Fitting an antibody to a phosphopantetheine-binding protein

Exposed hydrophobic side chains lay close to charged groups on the chosen face of this phosphopantetheine-binding protein from Actinomycetes. A binder had to cover the greasy patches while replacing the hydrogen bonds that neighboring polar groups would otherwise make with water.

The target sequence was: MALEQDDQLRALWREVLGPDADPAAGFINSGGDSFKAVLLATRVFETTGRDLDYLDVLEADGLDALRALVARTAPRG

The starting antibody Fv was: VH: QVQLVQSGGGLVKPGGSLRLSCAASGFTFSSYGMSWIRQAPGKGLEWVSDISNDGSFIEYADFVKGRLTISRDNVKNSMYLHMNSLRVEDTAVYYCARHGLGDEVWGQGTLVTVSA VL: EIVMTQSPGTLSLSPGETATLSCRASQMVRRGYLAWYQQRRGQAPRLLIYGASRRATDTPDRFRGSGSGTDFILTISRLEPEDFAVYYCQYFRLGESTFGQGTKLEIK

Here is the predicted structure of the unmutated complex.
Amino acid sequence: MALEQDDQLRALWREVLGPDADPAAGFINSGGDSFKAVLLATRVFETTGRDLDYLDVLEADGLDALRALVARTAPRG
Amino acid sequence: QVQLVQSGGGLVKPGGSLRLSCAASGFTFSSYGMSWIRQAPGKGLEWVSDISNDGSFIEYADFVKGRLTISRDNVKNSMYLHMNSLRVEDTAVYYCARHGLGDEVWGQGTLVTVSA
Amino acid sequence: EIVMTQSPGTLSLSPGETATLSCRASQMVRRGYLAWYQQRRGQAPRLLIYGASRRATDTPDRFRGSGSGTDFILTISRLEPEDFAVYYCQYFRLGESTFGQGTKLEIK
Repeated sequence: MALEQDDQLRALWREVLGPDADPAAGFINSGGDSFKAVLLATRVFETTGRDLDYLDVLEADGLDALRALVARTAPRG
Repeated sequence: QVQLVQSGGGLVKPGGSLRLSCAASGFTFSSYGMSWIRQAPGKGLEWVSDISNDGSFIEYADFVKGRLTISRDNVKNSMYLHMNSLRVEDTAVYYCARHGLGDEVWGQGTLVTVSA
Repeated sequence: EIVMTQSPGTLSLSPGETATLSCRASQMVRRGYLAWYQQRRGQAPRLLIYGASRRATDTPDRFRGSGSGTDFILTISRLEPEDFAVYYCQYFRLGESTFGQGTKLEIK
């Protein structure tokens, strides 16, 4: 997993959840909902080619969990 | 006790306007994304619009974009569908729904009839 | 853009039998975005299955969702009288939330 990709994921987390979102807090606890989880999964796919399941995004316990999801999800295409 | 109660439907002429209301009770409304779904008489379900829990994200189906506007008021625990430039093909029962992880709540439906 | 096609259009069965309802997507979709709804006559729709195979709250275990890719199945074992209703599959994504046209499960 490239360091540049890690920076991109942090930016996407804040884009969807807000500039003040705590990366250590879970997605739901940061104000996420189902639609925001779909949005984040879509942005991650556009950026990395990794087509995440929004249910896994919704249940993510923080930015590190999102990074782990991306790392273990094979690229599509 | 979780409940969505709808109002605001009725009969309107083509080109007319209506505002549908969806009032929530029994849960923390501001924590949940909401949707409008419609169903023409004798037809299937058709997605209309989504709004995120804080209103920061909104999407519309292509066929209603520019004519229908979703909004929410988290102080009054209500969601609205503002309908303008109505067409006969907009005749349907309109449902509001709260999304959750495996736990959805639907309103009772509101009939909108667009007829000359 | 994504079309969900359900088959059959109508399925006539008796209580106690097993129903198999099909939903086909026009292109590959992720299982997490696939849901099934039940609509009894005169009622609002009710979520039955989400994530292709996860039962929603209060969904009896005789309802099973399966499938992946483009082909998804709802299986209803030991049909009860209240199961005779219309069933919709749904794929939801940004700006592309789409229901199938429905399968009517009617009593023979």

HC and LC denote the antibody's heavy and light chains, each numbered sequentially. All structures and binding changes came from a computer model's assessment of predicted interfaces, and none was measured. Each step mutated the template, meaning the best design up to that point.

Step 1 was LC R30K, in CDR-L1, where arginine lay against target D51 and hydrogen-bonded to its backbone. As a result of the mutation, predicted affinity held about level, and the template was unchanged. Lysine lost the hydrogen bond but touched target D51 and D53. Either long, positive side chain apparently suited this acidic loop.

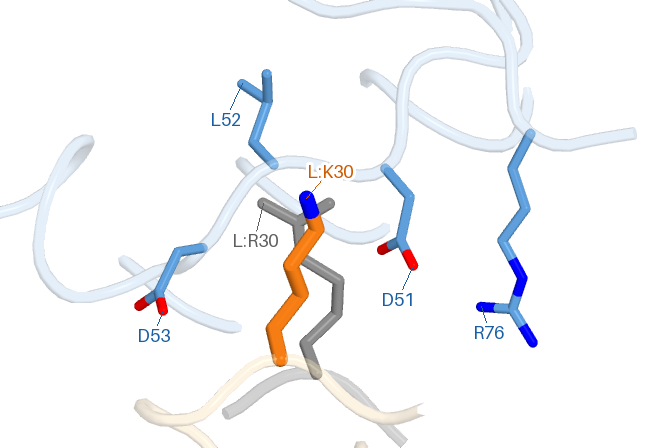
LC R30K is shown near target D51, L52 and D53, with the old side chain gray, the new one orange and target residues blue. Each close-up shows one of several predicted models, with close polar atoms joined by dashes; only those that persist from model to model count as bonds in the text.

Step 2 combined HC I51Y and HC S52K in CDR-H2 with LC L94Y in CDR-L3. The isoleucine had grazed target F35, the serine rested on target K36, and the leucine covered target V38, L39 and T42. The predicted affinity conferred by the trio trailed the template's by a wide margin. The model could not place this variant reliably. Crowding, or a lysine facing target K36, may have been responsible, but the mutations could not be judged separately.

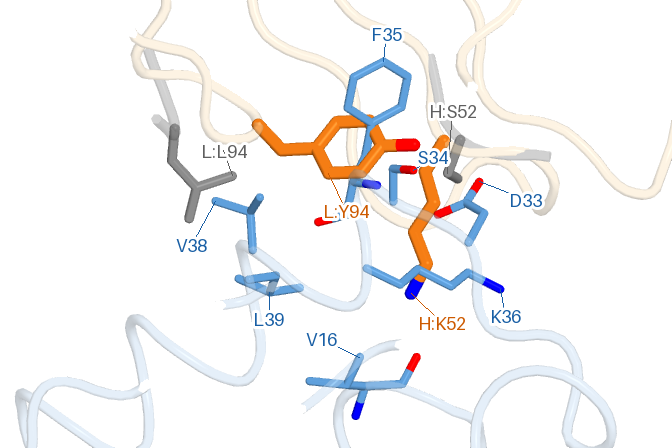
LC L94Y and HC S52K are laid onto the earlier pose near target F35, K36, V38 and L39.

Step 3, LC G32L, replaced a CDR-L1 glycine whose backbone hydrogen-bonded to target D53. Modelled binding by the variant fell short of the template's. Leucine touched target D53 without that bond. LC R30 and LC R54 gained salt bridges to target D51 and D53, respectively, but LC R30 and LC Y33 lost their hydrogen bonds to the target backbone. Glycine probably allowed a close fit that the new charge pairs could not replace.

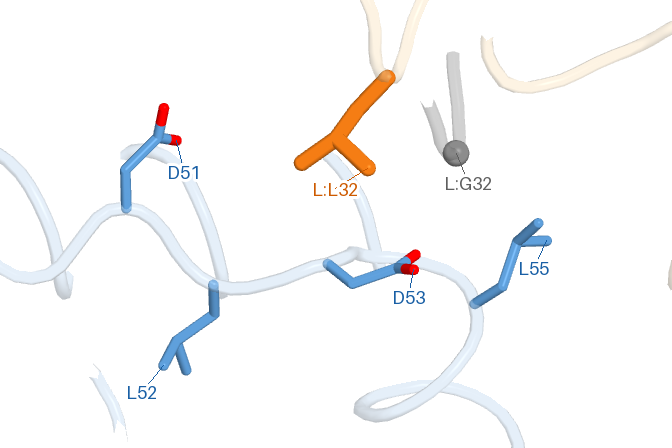
LC G32L is shown with target D51, L52, D53 and L55.

Step 4 was HC L101H, in CDR-H3, where leucine lay against target L58 and E59. Set against the template, the variant was predicted to bind better, and it became the new template. Histidine kept those contacts and added a hydrogen bond to target E59. In this background, a ring able to both pack and donate a hydrogen bond plausibly suited the boundary between nonpolar and acidic surface.

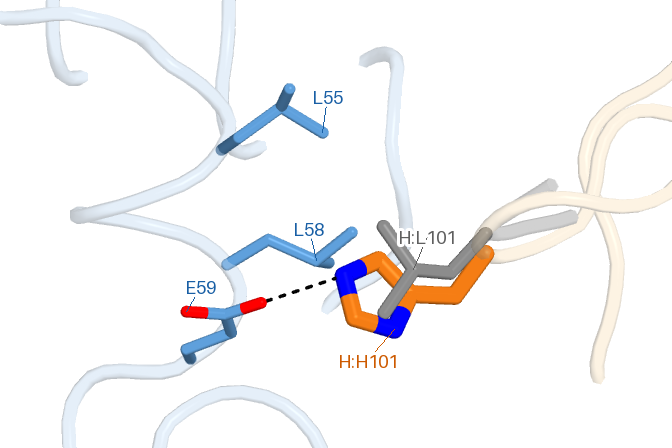
HC L101H is shown with target L55, L58 and E59.

Step 5, LC G51P, altered a CDR-L2 glycine that only brushed target L55. With this mutation, predicted affinity decreased, so it was dropped. Proline made no consistent target contact. LC R30 now touched target F45, but it and LC Y33 lost their hydrogen bonds to the target backbone. Proline's restricted geometry may have shifted the neighboring loop.

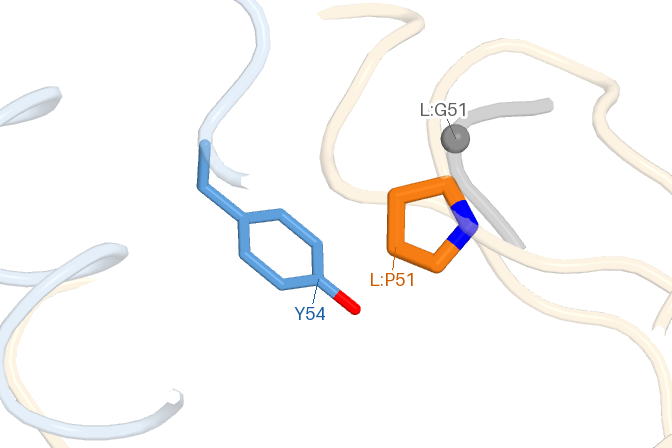
LC G51P is shown near target Y54, with the old binder laid onto the new pose.

Step 6 was HC G33P, in CDR-H1, where the glycine backbone hydrogen-bonded to target D33. The computed affinity conferred by the mutation exceeded the template's, and it was carried forward. Proline, which has no backbone NH, gave up the hydrogen bond and nestled against target D33 and F35. HC H99 lost contact with target F35, and LC L94 with target T42. The compact ring probably compensated by filling space and stiffening the loop.

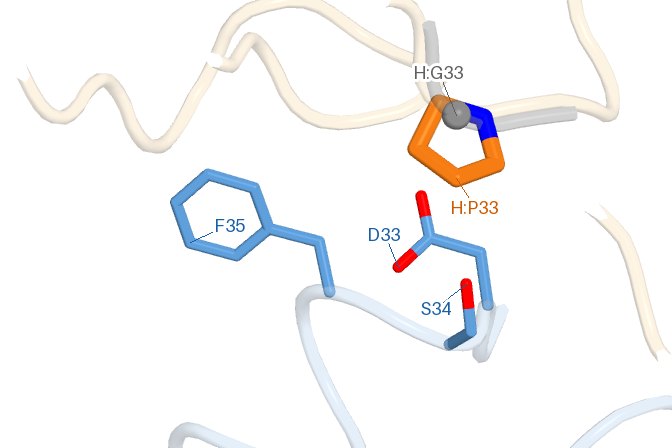
HC G33P is shown with target D33, S34 and F35.

Step 7 combined HC S52A, HC N53D and LC G51S. The serine touched target F35 and K36, and the glycine skimmed target L55. The asparagine hydrogen-bonded to target K36 and the backbone of target G31, and through its own backbone to target D33. Predicted binding by this variant lagged far behind the template's, and no dependable pose emerged. Aspartate lacks asparagine's side-chain donor and might repel target D33, although the other mutations could also have contributed.

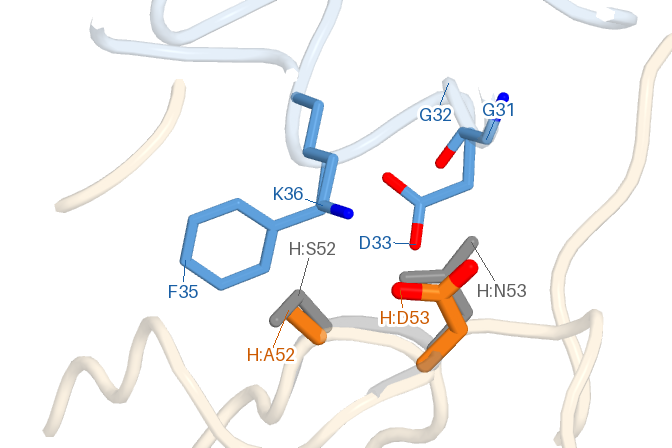
HC N53D and HC S52A are laid onto the earlier pose near target G31, D33, F35 and K36.

Step 8, HC D54N, changed the CDR-H2 aspartate that formed a salt bridge with target K36. Compared with the template, the variant was found to be inferior in modelled binding. Asparagine still hydrogen-bonded to the lysine, and LC R30 gained contact with target D53. Because aspartate and asparagine have nearly the same shape, the missing charge was the likely cause.

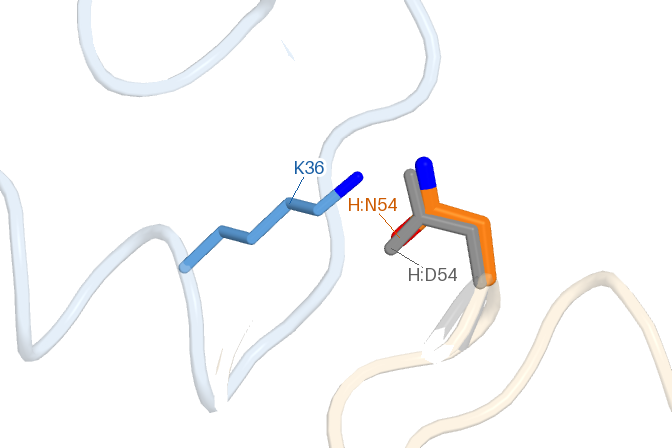
HC D54N is shown with target K36.

Step 9 joined HC S52G and HC N53I with LC R30K. The serine had contacted target F35 and K36, the asparagine target G31, D33 and K36, and the arginine target D51. As a result of these mutations, predicted affinity fell sharply, and the model found no convincing arrangement for the complex. LC R30K alone had been neutral earlier, so suspicion fell on the HC pair, particularly isoleucine, whose side chain cannot hydrogen-bond.

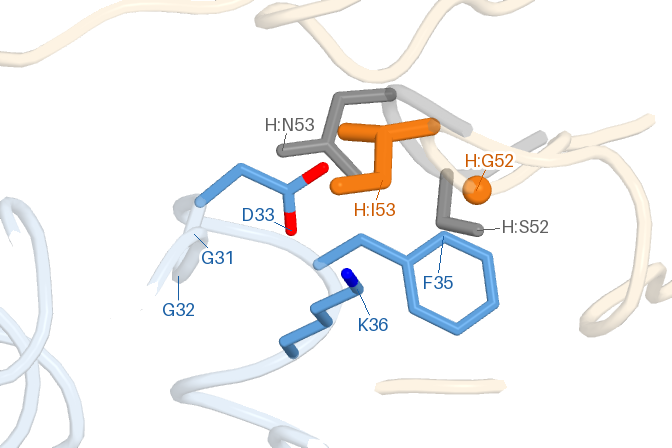
HC N53I and HC S52G are laid onto the earlier pose near target G31, D33, F35 and K36.

Step 10 made the CDR-H2 mutations HC D54E, HC F57Y and HC E59L. The aspartate paired with target K36, the phenylalanine covered target V16, F35, K36 and L39, and the glutamate touched target F35. The expected affinity conferred by the set was far below the template's. Yet HC E54 kept the salt bridge and HC L59 still touched target F35. HC Y57 lost target V16 but hydrogen-bonded to the backbone of target E15, and LC L94 regained target T42. These contacts did not explain so large a loss.

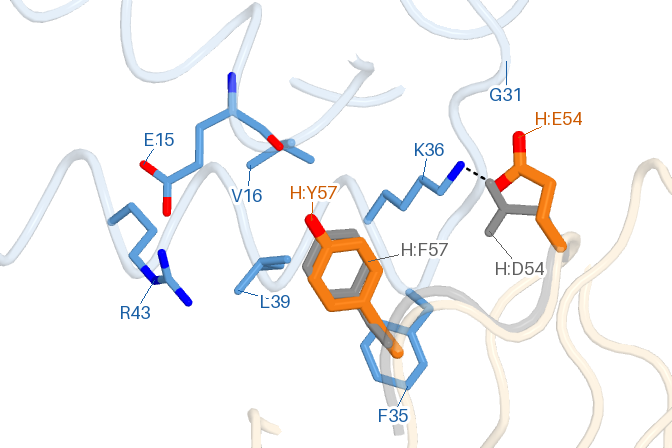
HC F57Y and HC D54E are shown with target E15, V16, F35, K36 and L39.

Step 11 combined HC H101L, HC E104D and LC L94V. The histidine touched target L58 and hydrogen-bonded to target E59, the glutamate had no lasting target contact, and the leucine lay on target F35 and L39. Predicted binding by the variant surpassed that of the template, which it replaced. The restored HC L101 covered target L55 and L58, LC V94 met target L39 and T42, and HC D104 likewise made no stable contact. Nonpolar fit may have improved, but no single mutation could be credited. The hydrogen bond gained in step 4 was evidently dispensable in this combination.

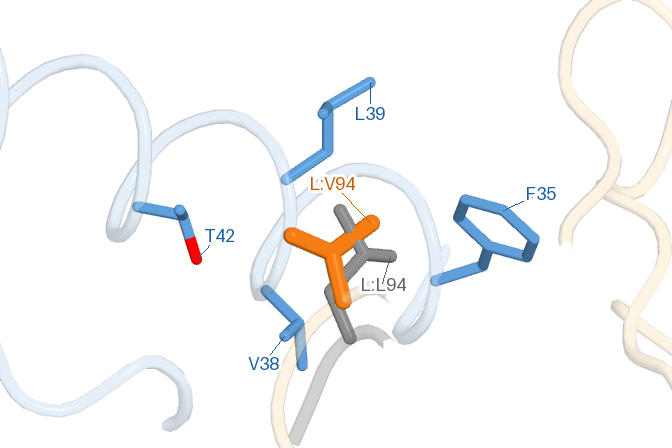
LC L94V is shown with target F35, V38, L39 and T42.

Step 12, HC S52Y, replaced the serine beside target F35 and K36. Against the template, the variant's computed binding proved greatly inferior. Tyrosine kept those contacts and hydrogen-bonded to target D33, as LC G32 again did to target D53. However, HC P33 lost target D33, HC D50 lost target F35, and HC N53 lost its bond to target G31. The large ring seemed to push its neighbors out of place.

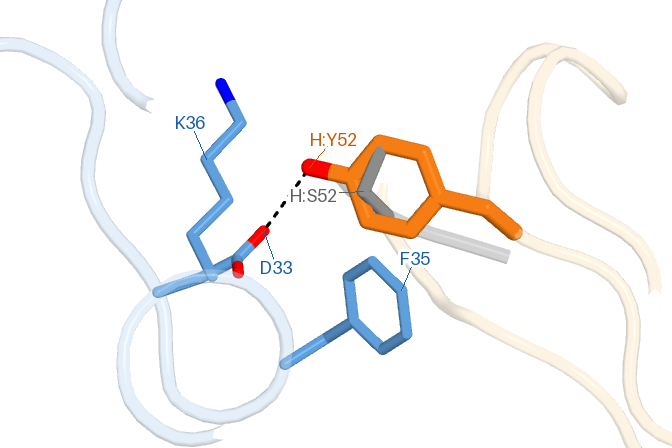
HC S52Y is shown with target D33, F35 and K36.

Step 13 was LC Y33F. This CDR-L1 tyrosine lay against target V38, D53 and Y54 and hydrogen-bonded to the backbone of target L52 and Y54. The mutation lowered predicted affinity and was not kept. Phenylalanine still touched target V38 and Y54 but lost the hydrogen bonds and the contact with target D53. The hydroxyl thus appeared to anchor the ring to the target backbone.

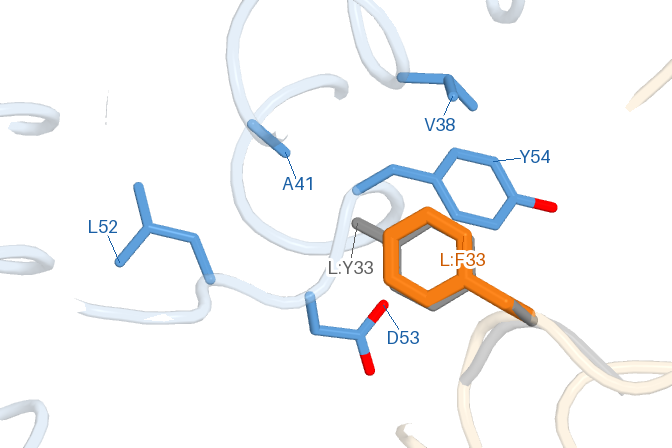
LC Y33F is shown with target V38, L52, D53 and Y54.

Step 14, HC D50T, changed a CDR-H2 aspartate resting on target F35. The modelled affinity conferred by threonine roughly equalled that of the template, which was retained. Threonine made the same contact, suggesting that a small side chain sufficed with or without a charge.

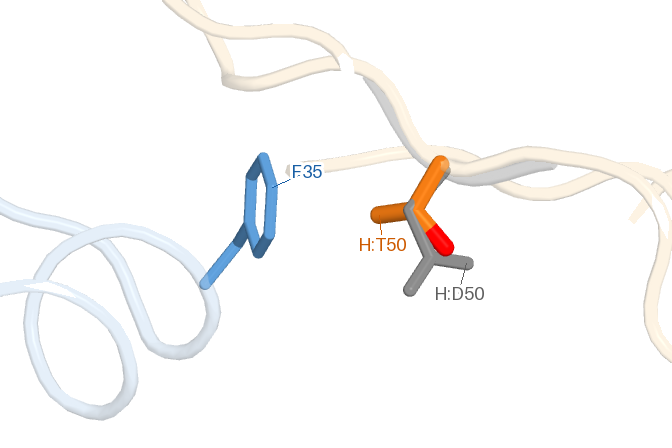
HC D50T is shown with target F35.

Step 15 returned to LC R30K. The arginine now lay along target D51, L52 and D53 and hydrogen-bonded to the backbone of target D51. Predicted binding by the variant resembled the template's, so arginine stayed. Lysine reproduced all these contacts, again implying that either basic residue would serve.

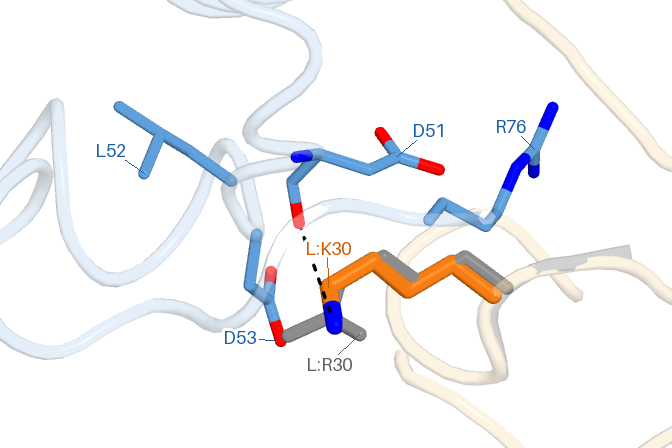
LC R30K is shown with target D51, L52, D53 and R76.

Step 16, HC N53K, replaced the asparagine bonded to target G31, D33 and K36. Set beside the template, the variant was predicted to bind far more weakly. Lysine kept the backbone bond to target D33 and gained one to the backbone of target G32, but no longer hydrogen-bonded to target G31 or K36. Asparagine's short amide can both donate and accept hydrogen bonds, a combination that lysine, aspartate and isoleucine side chains lack and this spot probably required.

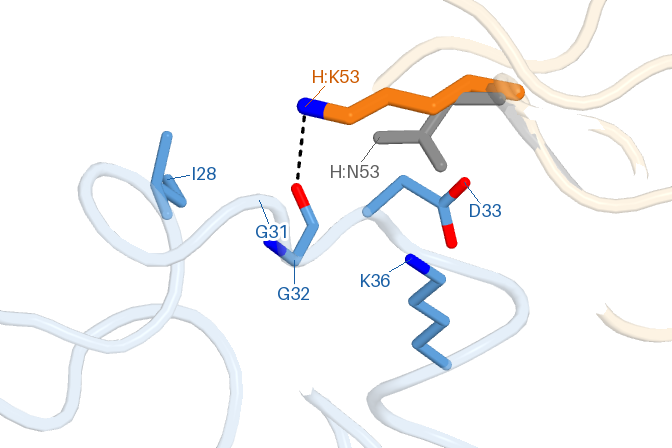
HC N53K is shown with target G31, G32, D33 and K36.

Step 17 was HC P33Y, at the proline lying against target D33 and F35. As a result of the mutation, expected affinity dropped steeply. Tyrosine touched target S34 and F35 but left target D33. Since even glycine had been tolerated here, excess bulk seemed a likelier cause than lost rigidity alone.

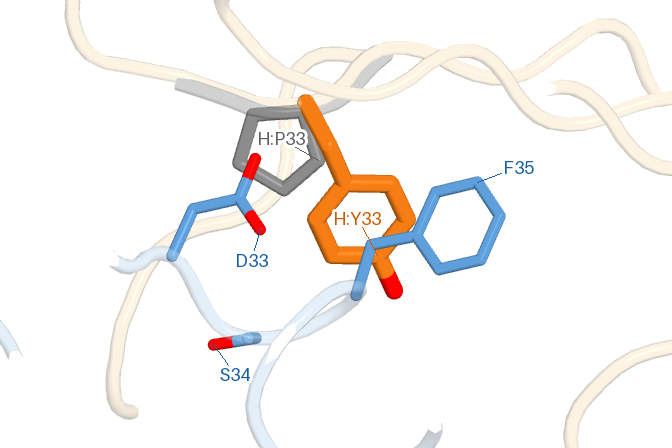
HC P33Y is shown with target D33, S34 and F35.

Step 18, LC Y50N, changed a framework tyrosine that rested on target L55. The predicted affinity conferred by asparagine was close to the template's, and tyrosine was kept. Asparagine hydrogen-bonded to target Y54 instead, apparently an even trade of packing for a polar contact.

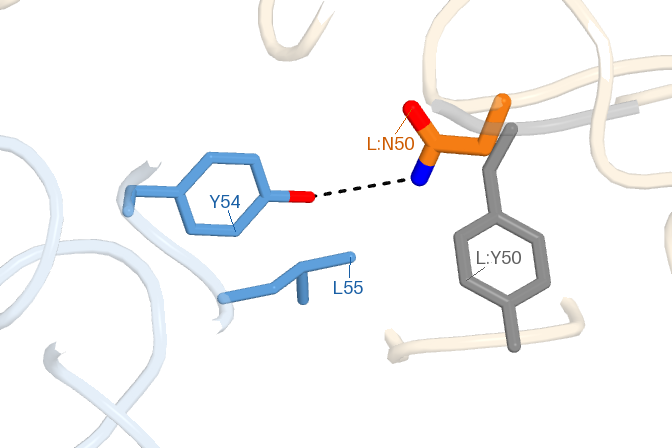
LC Y50N is shown with target Y54 and L55.

The best design was therefore the template from step 11, which differed from the start by HC G33P, HC E104D and LC L94V. Its interface was modelled with confidence, and its predicted binding was far better than that of the starting antibody.

Its sequence was: VH: QVQLVQSGGGLVKPGGSLRLSCAASGFTFSSYPMSWIRQAPGKGLEWVSDISNDGSFIEYADFVKGRLTISRDNVKNSMYLHMNSLRVEDTAVYYCARHGLGDDVWGQGTLVTVSA VL: EIVMTQSPGTLSLSPGETATLSCRASQMVRRGYLAWYQQRRGQAPRLLIYGASRRATDTPDRFRGSGSGTDFILTISRLEPEDFAVYYCQYFRVGESTFGQGTKLEIK

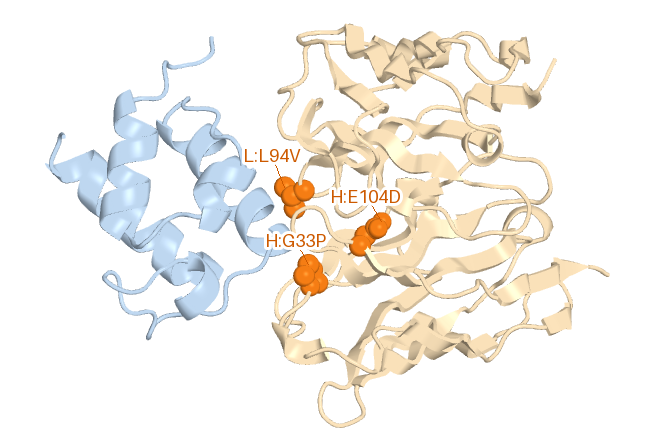
The whole final complex is shown with the target pale blue, the binder pale orange and the side chains that differ from the start as orange spheres.

Around target G31 to K36, the predictions favored a compact proline at HC 33, a small serine at HC 52, an asparagine amide at HC 53 and a negatively charged aspartate at HC 54. Along target D51 to Y54, they favored glycine at LC 32 and a tyrosine at LC 33 with its hydroxyl intact, while LC 30 accepted arginine or lysine and LC R93 paired with target D51. Nonpolar cover came from HC F57 on target F35 and L39, LC F92 on target V38 and Y54, LC V94 on target L39 and T42, and HC L101 on target L55 and L58, though histidine also served at HC 101. HC 50 and LC 50 tolerated the substitutions tried. The predictions argued against bulky residues at HC 33, HC 52 and LC 32, lysine at HC 53, proline at LC 51, and new contacts gained at the cost of established hydrogen bonds to the target backbone.